Side-chain substitutions in a minibinder directed at molybdopterin synthase

The target was the catalytic subunit of a bacterial molybdopterin synthase, an enzyme of molybdenum cofactor biosynthesis. Its site comprised a strand near the C-terminus, two tryptophans and a largely acidic stretch running into a helix. A 66-residue minibinder was modelled against this surface, with its third strand paired to the target strand and its helix lying against the acidic stretch.

Target sequence: MDAPHGRDWVMVGDSPLEPEALTRWATRPECGAVVTFCGTARNSSTSEHEIQALEYDTSVELAEDRVRQVISLARSRWPMLGAIAVHHRVGLVRLREPAVVIVVSSPHRAAAYEASQFCIDTVKRCVPMWKREIWEGGSAWSEEAQDLLSVDDVGAGK

Starting binder sequence: MIRIRKEGNRYRAEVRIRRPDGGEFEVIAKNLTKRQLILLLRFLISKVDDEEDREELERALREVEQ

Computed backbone of the complex, before any changes:
Amino acid sequence: MDAPHGRDWVMVGDSPLEPEALTRWATRPECGAVVTFCGTARNSSTSEHEIQALEYDTSVELAEDRVRQVISLARSRWPMLGAIAVHHRVGLVRLREPAVVIVVSSPHRAAAYEASQFCIDTVKRCVPMWKREIWEGGSAWSEEAQDLLSVDDVGAGK
Amino acid sequence: MIRIRKEGNRYRAEVRIRRPDGGEFEVIAKNLTKRQLILLLRFLISKVDDEEDREELERALREVEQ
């Protein structure tokens, strides 16, 4: 997938995520900090099975729309941010692979860290994403209900 | 169960439907635009196996699209 020319890069899809490419894309001459967060698949969960893989499913268009709202709110809170990338995997994610990558650049490190944390927390609360856990001999969709908050509500409740 | 309320120019959706592999597929989504609601309903229709749930979702989608 070709990197966009603008400052926002949203992708929800079934291609492997590329944290290094996103980090390079977010590095800008006016920015002295780049923060990269990877949410990766690991072998344990609340289900207490030994996880071998995850599968994510969603309405891609709806998820991308919600991610754009998250980015818009981040930019309103931190007007100095440079580039923001939010990529989420759909389909199969094996152990040690990233399921979500968030990259934020800014002139100085404080805003990059703060906005990166805000983006991942808000994505988890506002973007529809259904997870199936896969183990030897079985699988199950996560038991937790999707309680999708409005992006505006997260801003108010913080 | 499917409950959709129009709140001004936005929508709230509460959906609890049976999954093909057991359990429930539950989502509560606030402040949806009309387009987002349509996308959500179409996605859920593609995932539901129970005929009664599918018919309820399809009815809701038709009403929103009109």
């Amino acid at each position: 997938m070709d990197a966009p020319h603008g400052r926002d890069w949203v992708m929800v899809g079934d291609s492997p995520l590329e944290p290094e490419a996103l980090t390079r894309w977010a590095t800008r001459p006016e920015c002295g900090a780049v923060v990269t967060f990877c949410g990766t698949a690991r072998n344990s969960s609340t289900s207490e099975h030994e996880i071998q893989a995850l599968e994510y499913d969603t309405s891609v268009e709806l998820a991308e729309d919600r991610v754009r709202q998250v980015i818009s709110l981040a930019r309103s809170r931190w007007p100095m941010l440079g580039a923001i990338a939010v990529h989420h995997r759909v389909g199969l994610v094996r152990l040690r692979e990233p399921a979500v990558v968030i990259v934020v650049s800014s002139p100085h490190r404080a805003a990059a860290y703060e906005a990166s944390q805000f983006c991942i927390d808000t994505v988890k609360r506002c973007v529809p994403m259904w997870k199936r856990e896969i183990w030897e001999g079985g699988s199950a969709w996560s038991e937790e209900a999707q309680d999708l908050l409005s992006v505006d509500d997260v801003g108010a409740g913080k | 169960m499917i409950r959709i309320r129009k709140e001004g120019n936005r929508y709230r959706a509460e959906v609890r439907i049976r999954r093909p592999d057991g359990g429930e597929f539950e989502v509560i989504a606030k402040n949806l635009t009309k387009r987002q609601l349509i996308l959500l309903l179409r996605f859920l229709i593609s995932k539901v196996d129970d005929e009664e749930d599918r018919e309820e979702l399809e009815r809701a989608l038709r009403e929103v699209e009109q």

All structures and binding outcomes described here were computed predictions, not measurements.

1. The first trial made Phe43→Ile in the binder helix, where the phenylalanine rested against target Asp57, Thr58, Ser59 and Trp130. The substitution was predicted to destabilize the complex severely, and the starting design was retained. No reliable bound arrangement emerged, so new contacts could not be assigned. A β-branched side chain may have suited both the helix and this surface poorly.

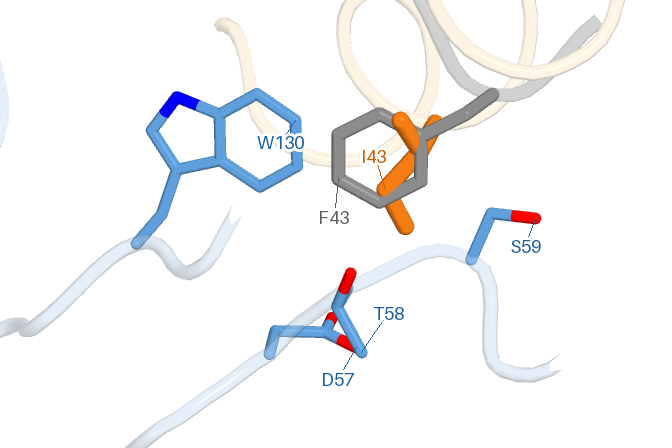
Phe43→Ile beside target Asp57, Thr58, Ser59 and Trp130, with the old side chain in gray, the new one in orange and target residues in blue. Dashes in these pictures mark polar contacts in a single prediction; some don't hold up in repeat predictions, and the text doesn't count them.

2. Ile28→Asn + Phe43→Asn altered the same helical position together with a third-strand residue whose backbone paired with target Gln146 and Leu148. The variant was predicted to bind more weakly and was set aside. Asn28 preserved the pairing, while Asn43 hydrogen-bonded to target Asp57 and touched Thr58, but no longer reached Ser59 or Trp130. Binder Arg35 also lost its salt bridge to target Asp65. Reduced packing may have contributed, although the two substitutions could not be separated.

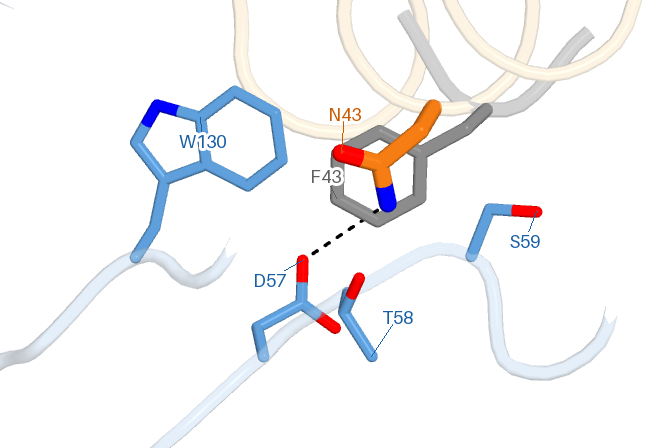
Phe43→Asn with target Asp57, Thr58, Ser59 and Trp130.

3. Leu39→Lys placed a charge at a helical position that packed against target Glu61 and Leu62. This was predicted to be damaging, and leucine stayed. The lysine kept both contacts and formed a salt bridge with target Asp65, but binder Arg35 lost its bridge to Glu61. The two basic residues, one turn apart, may have competed for the same acidic patch.

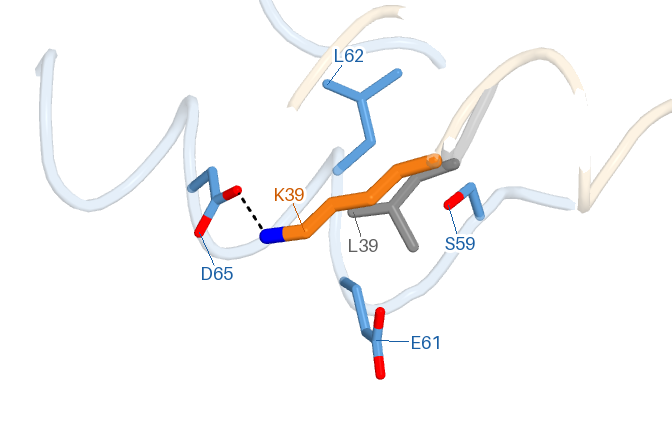
Leu39→Lys with target Ser59, Glu61, Leu62 and Asp65.

4. Lys47→Met replaced the helix residue that formed a salt bridge with target Asp57. Binding was predicted to be far weaker, and the substitution was rejected. The binder could not be placed with confidence. Because methionine has much of the length of lysine without its charge, loss of the salt bridge was a likely cause.

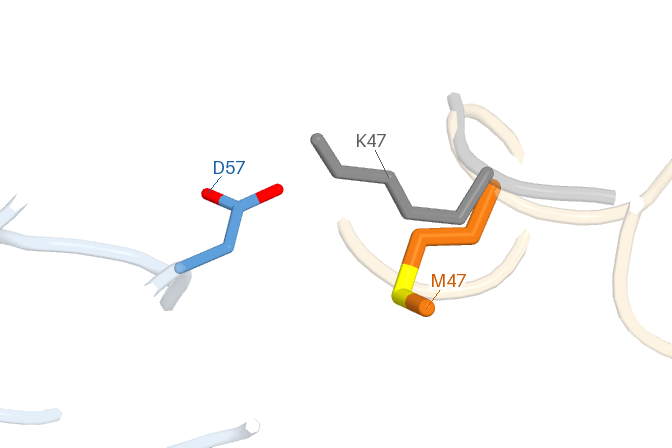
Lys47→Met with target Asp57.

5. Ile28→Tyr + Leu40→His changed the strand residue paired with target Gln146 and Leu148 and a helix residue lying against target Leu62. Together they were predicted to destabilize the complex, and neither was kept. Both new residues maintained those contacts, although binder Asp21 lost a hydrogen bond to target Trp141 and binder Val27 no longer touched Gln146. These indirect losses did not reveal which substitution was responsible.

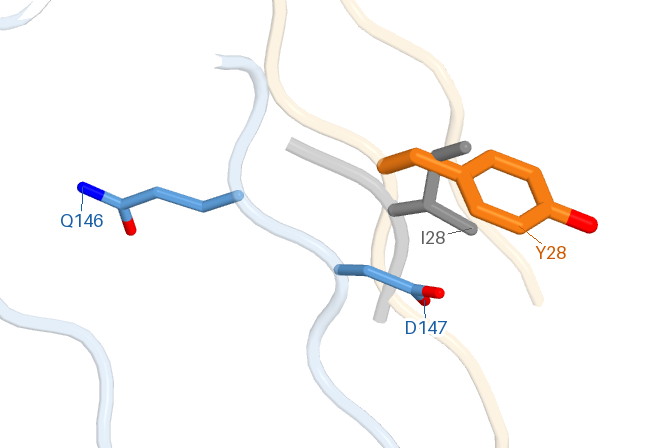
Ile28→Tyr with target Gln146 and Asp147.

6. Lys47→Leu exchanged the partner of target Asp57 for a branched hydrocarbon. It was predicted to be severely damaging, leaving the starting sequence as the best design so far. As with methionine, no dependable model of the complex resulted, which strengthened the inference that this position needed a polar group to meet the aspartate.

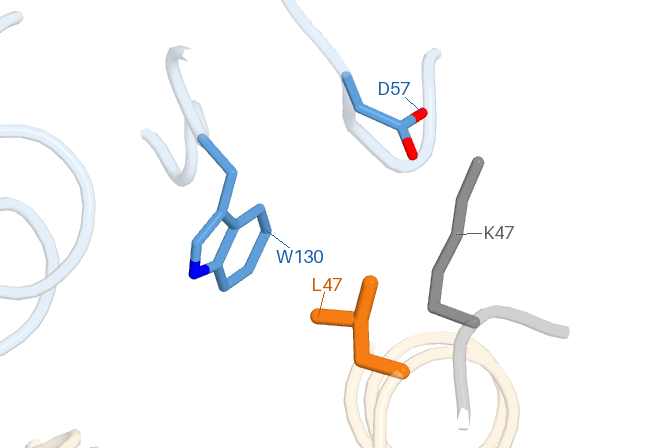
Lys47→Leu with target Asp57 and Trp130.

7. Glu26→Ala shortened a third-strand residue that touched target Ala145 and shared a backbone hydrogen bond with Gln146. The substitution was predicted to stabilize the complex and was carried forward. Ala26 kept both interactions, and its backbone gained a hydrogen bond to target Trp130. The smaller residue may have let the strand settle more closely, and removing a carboxylate may have eased repulsion from target Glu143 and Glu144.

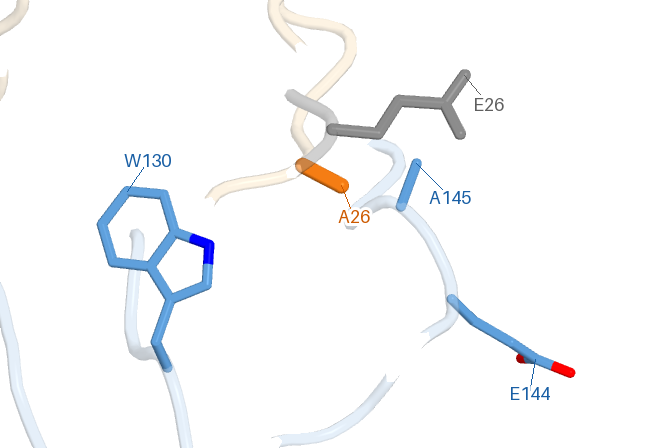
Glu26→Ala with target Trp130, Glu144 and Ala145.

8. Gln36→Glu modified a helix residue that, in the best design so far, packed against target Leu62 and hydrogen-bonded to Asp65 and Arg66. This variant was predicted to bind more tightly, so Glu36 was retained alongside Ala26. The glutamate still touched Leu62, and now formed a salt bridge with Arg66 and a hydrogen bond with target Gln69. Pairing with a basic residue in this mostly acidic region probably outweighed the loss of contact between binder Leu40 and target Leu62.

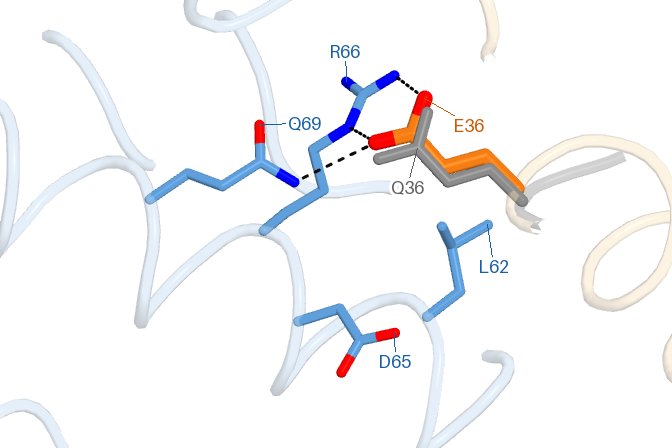
Gln36→Glu with target Leu62, Asp65, Arg66 and Gln69.

9. Leu44→Phe enlarged a helix residue that had no persistent contact with the target. It was predicted to be tolerated without clear benefit and was not adopted. The ring reached target Trp130, and binder Leu40 regained contact with Leu62. The contacts did not explain why this extra packing brought no gain.

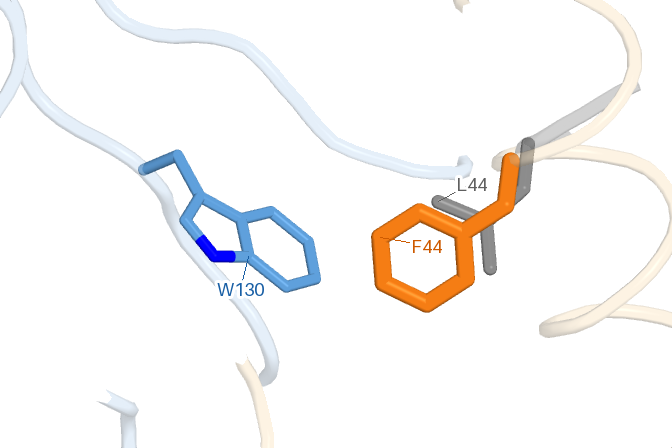
Leu44→Phe with target Trp130.

10. Ile28→Gln + Phe43→Asp replaced the strand residue paired with target Gln146 and Leu148 and the ring that covered Asp57, Thr58, Ser59 and Trp130. Predicted binding was essentially unchanged, and the best design so far stood. Gln28 kept the pairing and touched target Ala145, Asp43 contacted only Ser59, and binder Lys47 gained a hydrogen bond to the backbone of target Thr58. The additions may have offset the lost packing. In this combination at least, an aromatic residue at position 43 was dispensable.

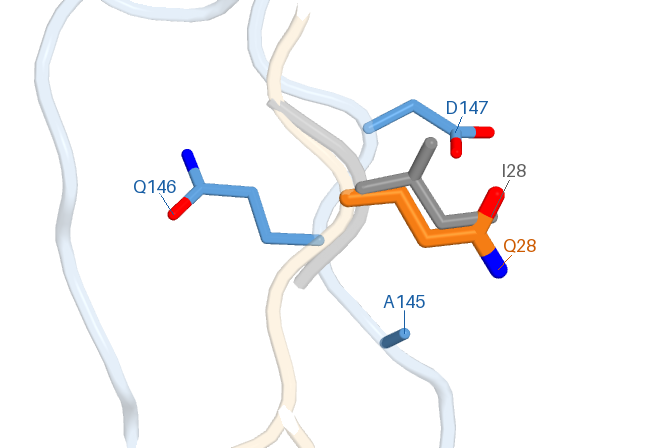
Ile28→Gln with target Ala145, Gln146 and Asp147.

11. Leu39→Lys was tried again, now with Ala26 and Glu36 present and the leucine still against target Glu61 and Leu62. This time it was predicted to be tolerated, though it was not carried forward. Lys39 kept the packing and again bridged to target Asp65, while binder Arg35 lost both its salt bridges. The lysine thus seemed to displace existing charge pairs, but the contacts did not account for the milder outcome than in trial 3.

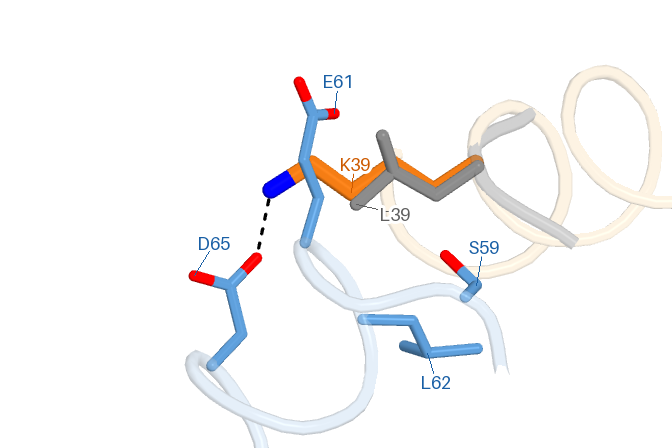
Leu39→Lys with target Ser59, Glu61, Leu62 and Asp65.

12. Ala26→Lys lengthened the strand residue that touched target Ala145 and hydrogen-bonded through its backbone to Trp130 and Gln146. The complex was predicted to be about equally stable, and alanine remained. Lys26 packed against target Glu143 and hydrogen-bonded to its backbone, but the bond to Trp130 disappeared, as did a salt bridge between binder Arg19 and target Asp57. That lysine matched alanine suggested that the gain in trial 7 owed more to removing negative charge than to small size.

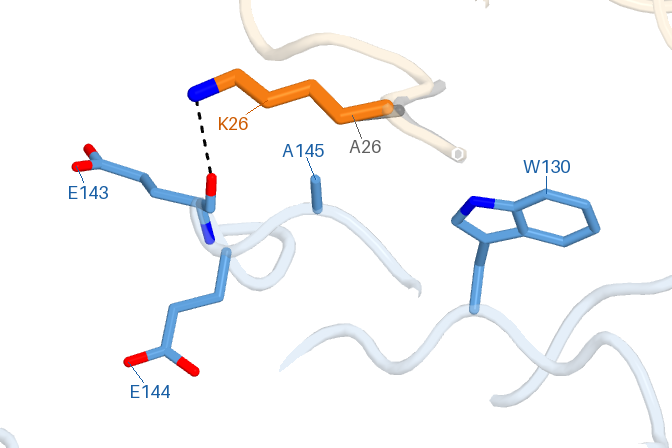
Ala26→Lys with target Trp130, Glu143, Glu144 and Ala145.

13. Lys47→Tyr put a phenol in place of the amine that paired with target Asp57. The variant was predicted to bind more weakly and was discarded. Tyrosine packed against the aspartate and hydrogen-bonded to it. A neutral hydrogen bond appeared to replace the salt bridge only in part, consistent with the heavier penalties for methionine and leucine, although those were tested in the starting design.

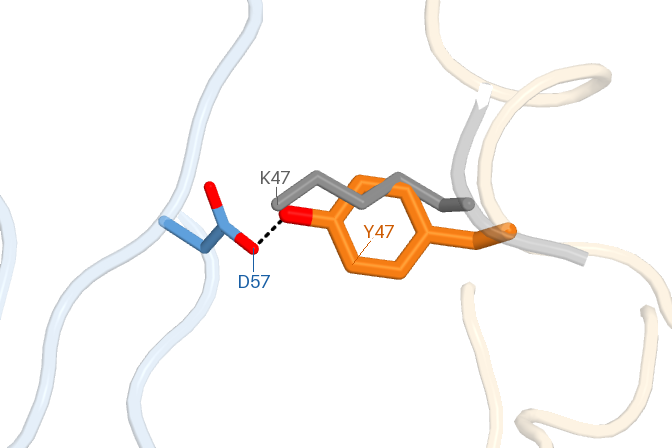
Lys47→Tyr with target Asp57.

14. Arg16→Val + Lys30→Ile removed two basic residues, one on the second strand that grazed target Glu143 and Ala145, and one on the third whose backbone paired with Leu148. The pair was predicted to be damaging and was dropped. Val16 made no lasting contact, whereas Ile30 kept the pairing and touched target Leu149. The adjacent binder Asn31 lost its hydrogen bond and packing with target Ser150. That loss, or reduced positive charge beside an acidic segment, could explain the result, but neither substitution was tested alone.

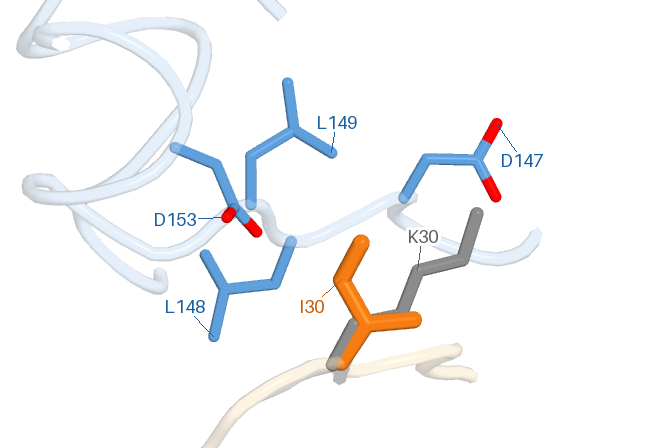
Lys30→Ile with target Asp147, Leu148, Leu149 and Asp153.

15. Pro20→Ile + Phe25→Leu changed a loop residue with no regular target contact and a third-strand residue resting on target Trp130. The combination was predicted to be advantageous and became the best design so far. Ile20 still had no consistent partner, and Leu25 maintained the contact with Trp130. Binder Asp21 gained packing against target Trp141, while binder Val27 lost contact with Leu148. A more flexible loop or a better fit at the tryptophan might have helped, but the benefit could be assigned only to the pair.

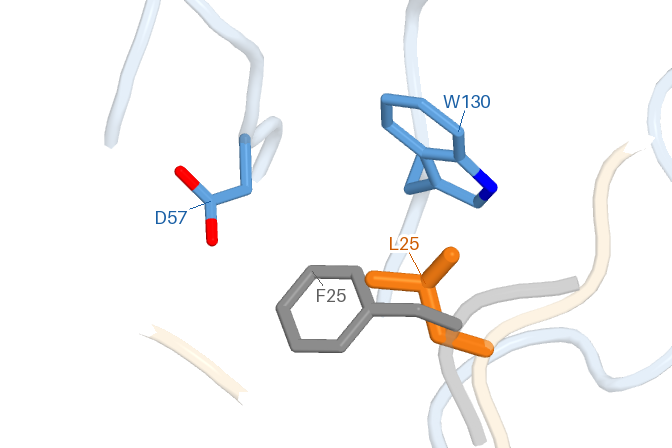
Phe25→Leu with target Asp57 and Trp130.

16. Arg35→Tyr replaced the helix residue that formed salt bridges with target Glu61 and Asp65. The substitution was predicted to be tolerated but offered no advantage, so arginine was kept. Tyr35 only brushed Asp65, and binder Glu36 now lay close to that like-charged residue. The two salt bridges may have contributed little net stability, as is common for solvent-exposed charge pairs.

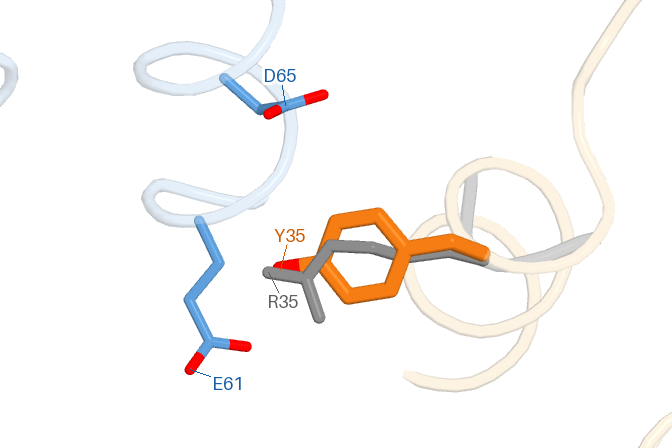
Arg35→Tyr with target Glu61 and Asp65.

The best design overall came from trial 15 and carried Pro20→Ile + Phe25→Leu + Glu26→Ala + Gln36→Glu. It was predicted to bind far more tightly than the starting design, and its interface was modelled with confidence.

Final binder sequence: MIRIRKEGNRYRAEVRIRRIDGGELAVIAKNLTKRELILLLRFLISKVDDEEDREELERALREVEQ

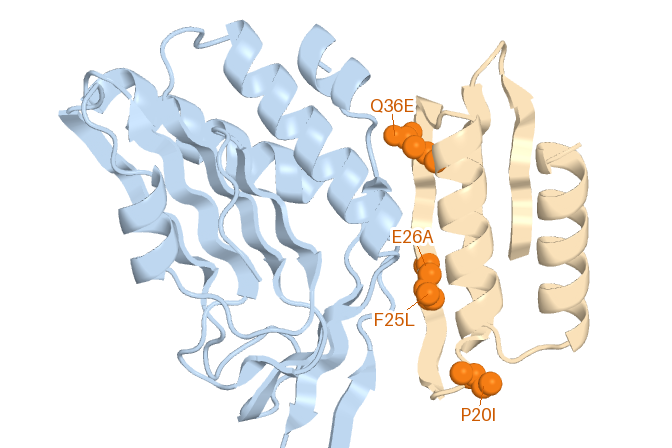
The whole final complex, with the target in pale blue, the binder in pale orange and side chains that differ from the start as orange spheres.

Taken together, the predictions favored a binder whose residues 26, 28 and 30 paired through the backbone with target Gln146 and Leu148, with hydrophobic residues at 25 and 27 against target Trp130. Leu25 was favored in combination with Ile20. Alanine or lysine was preferred to glutamate at position 26, and Arg16 and Lys30 were better retained than made hydrophobic together.

On the binder helix, the clearest predicted preferences were for lysine at 47, facing target Asp57, and glutamate at 36, facing Arg66 and Gln69. Leucines at 39 and 40 covered target Leu62, and nothing tried improved on phenylalanine at 43, although aspartate was tolerated there alongside Gln28. Positions 35 and 44 each accepted an aromatic residue without gain, and lysine at 39 was at best neutral. The predictions weighed most heavily against a nonpolar side chain at 47 and isoleucine at 43.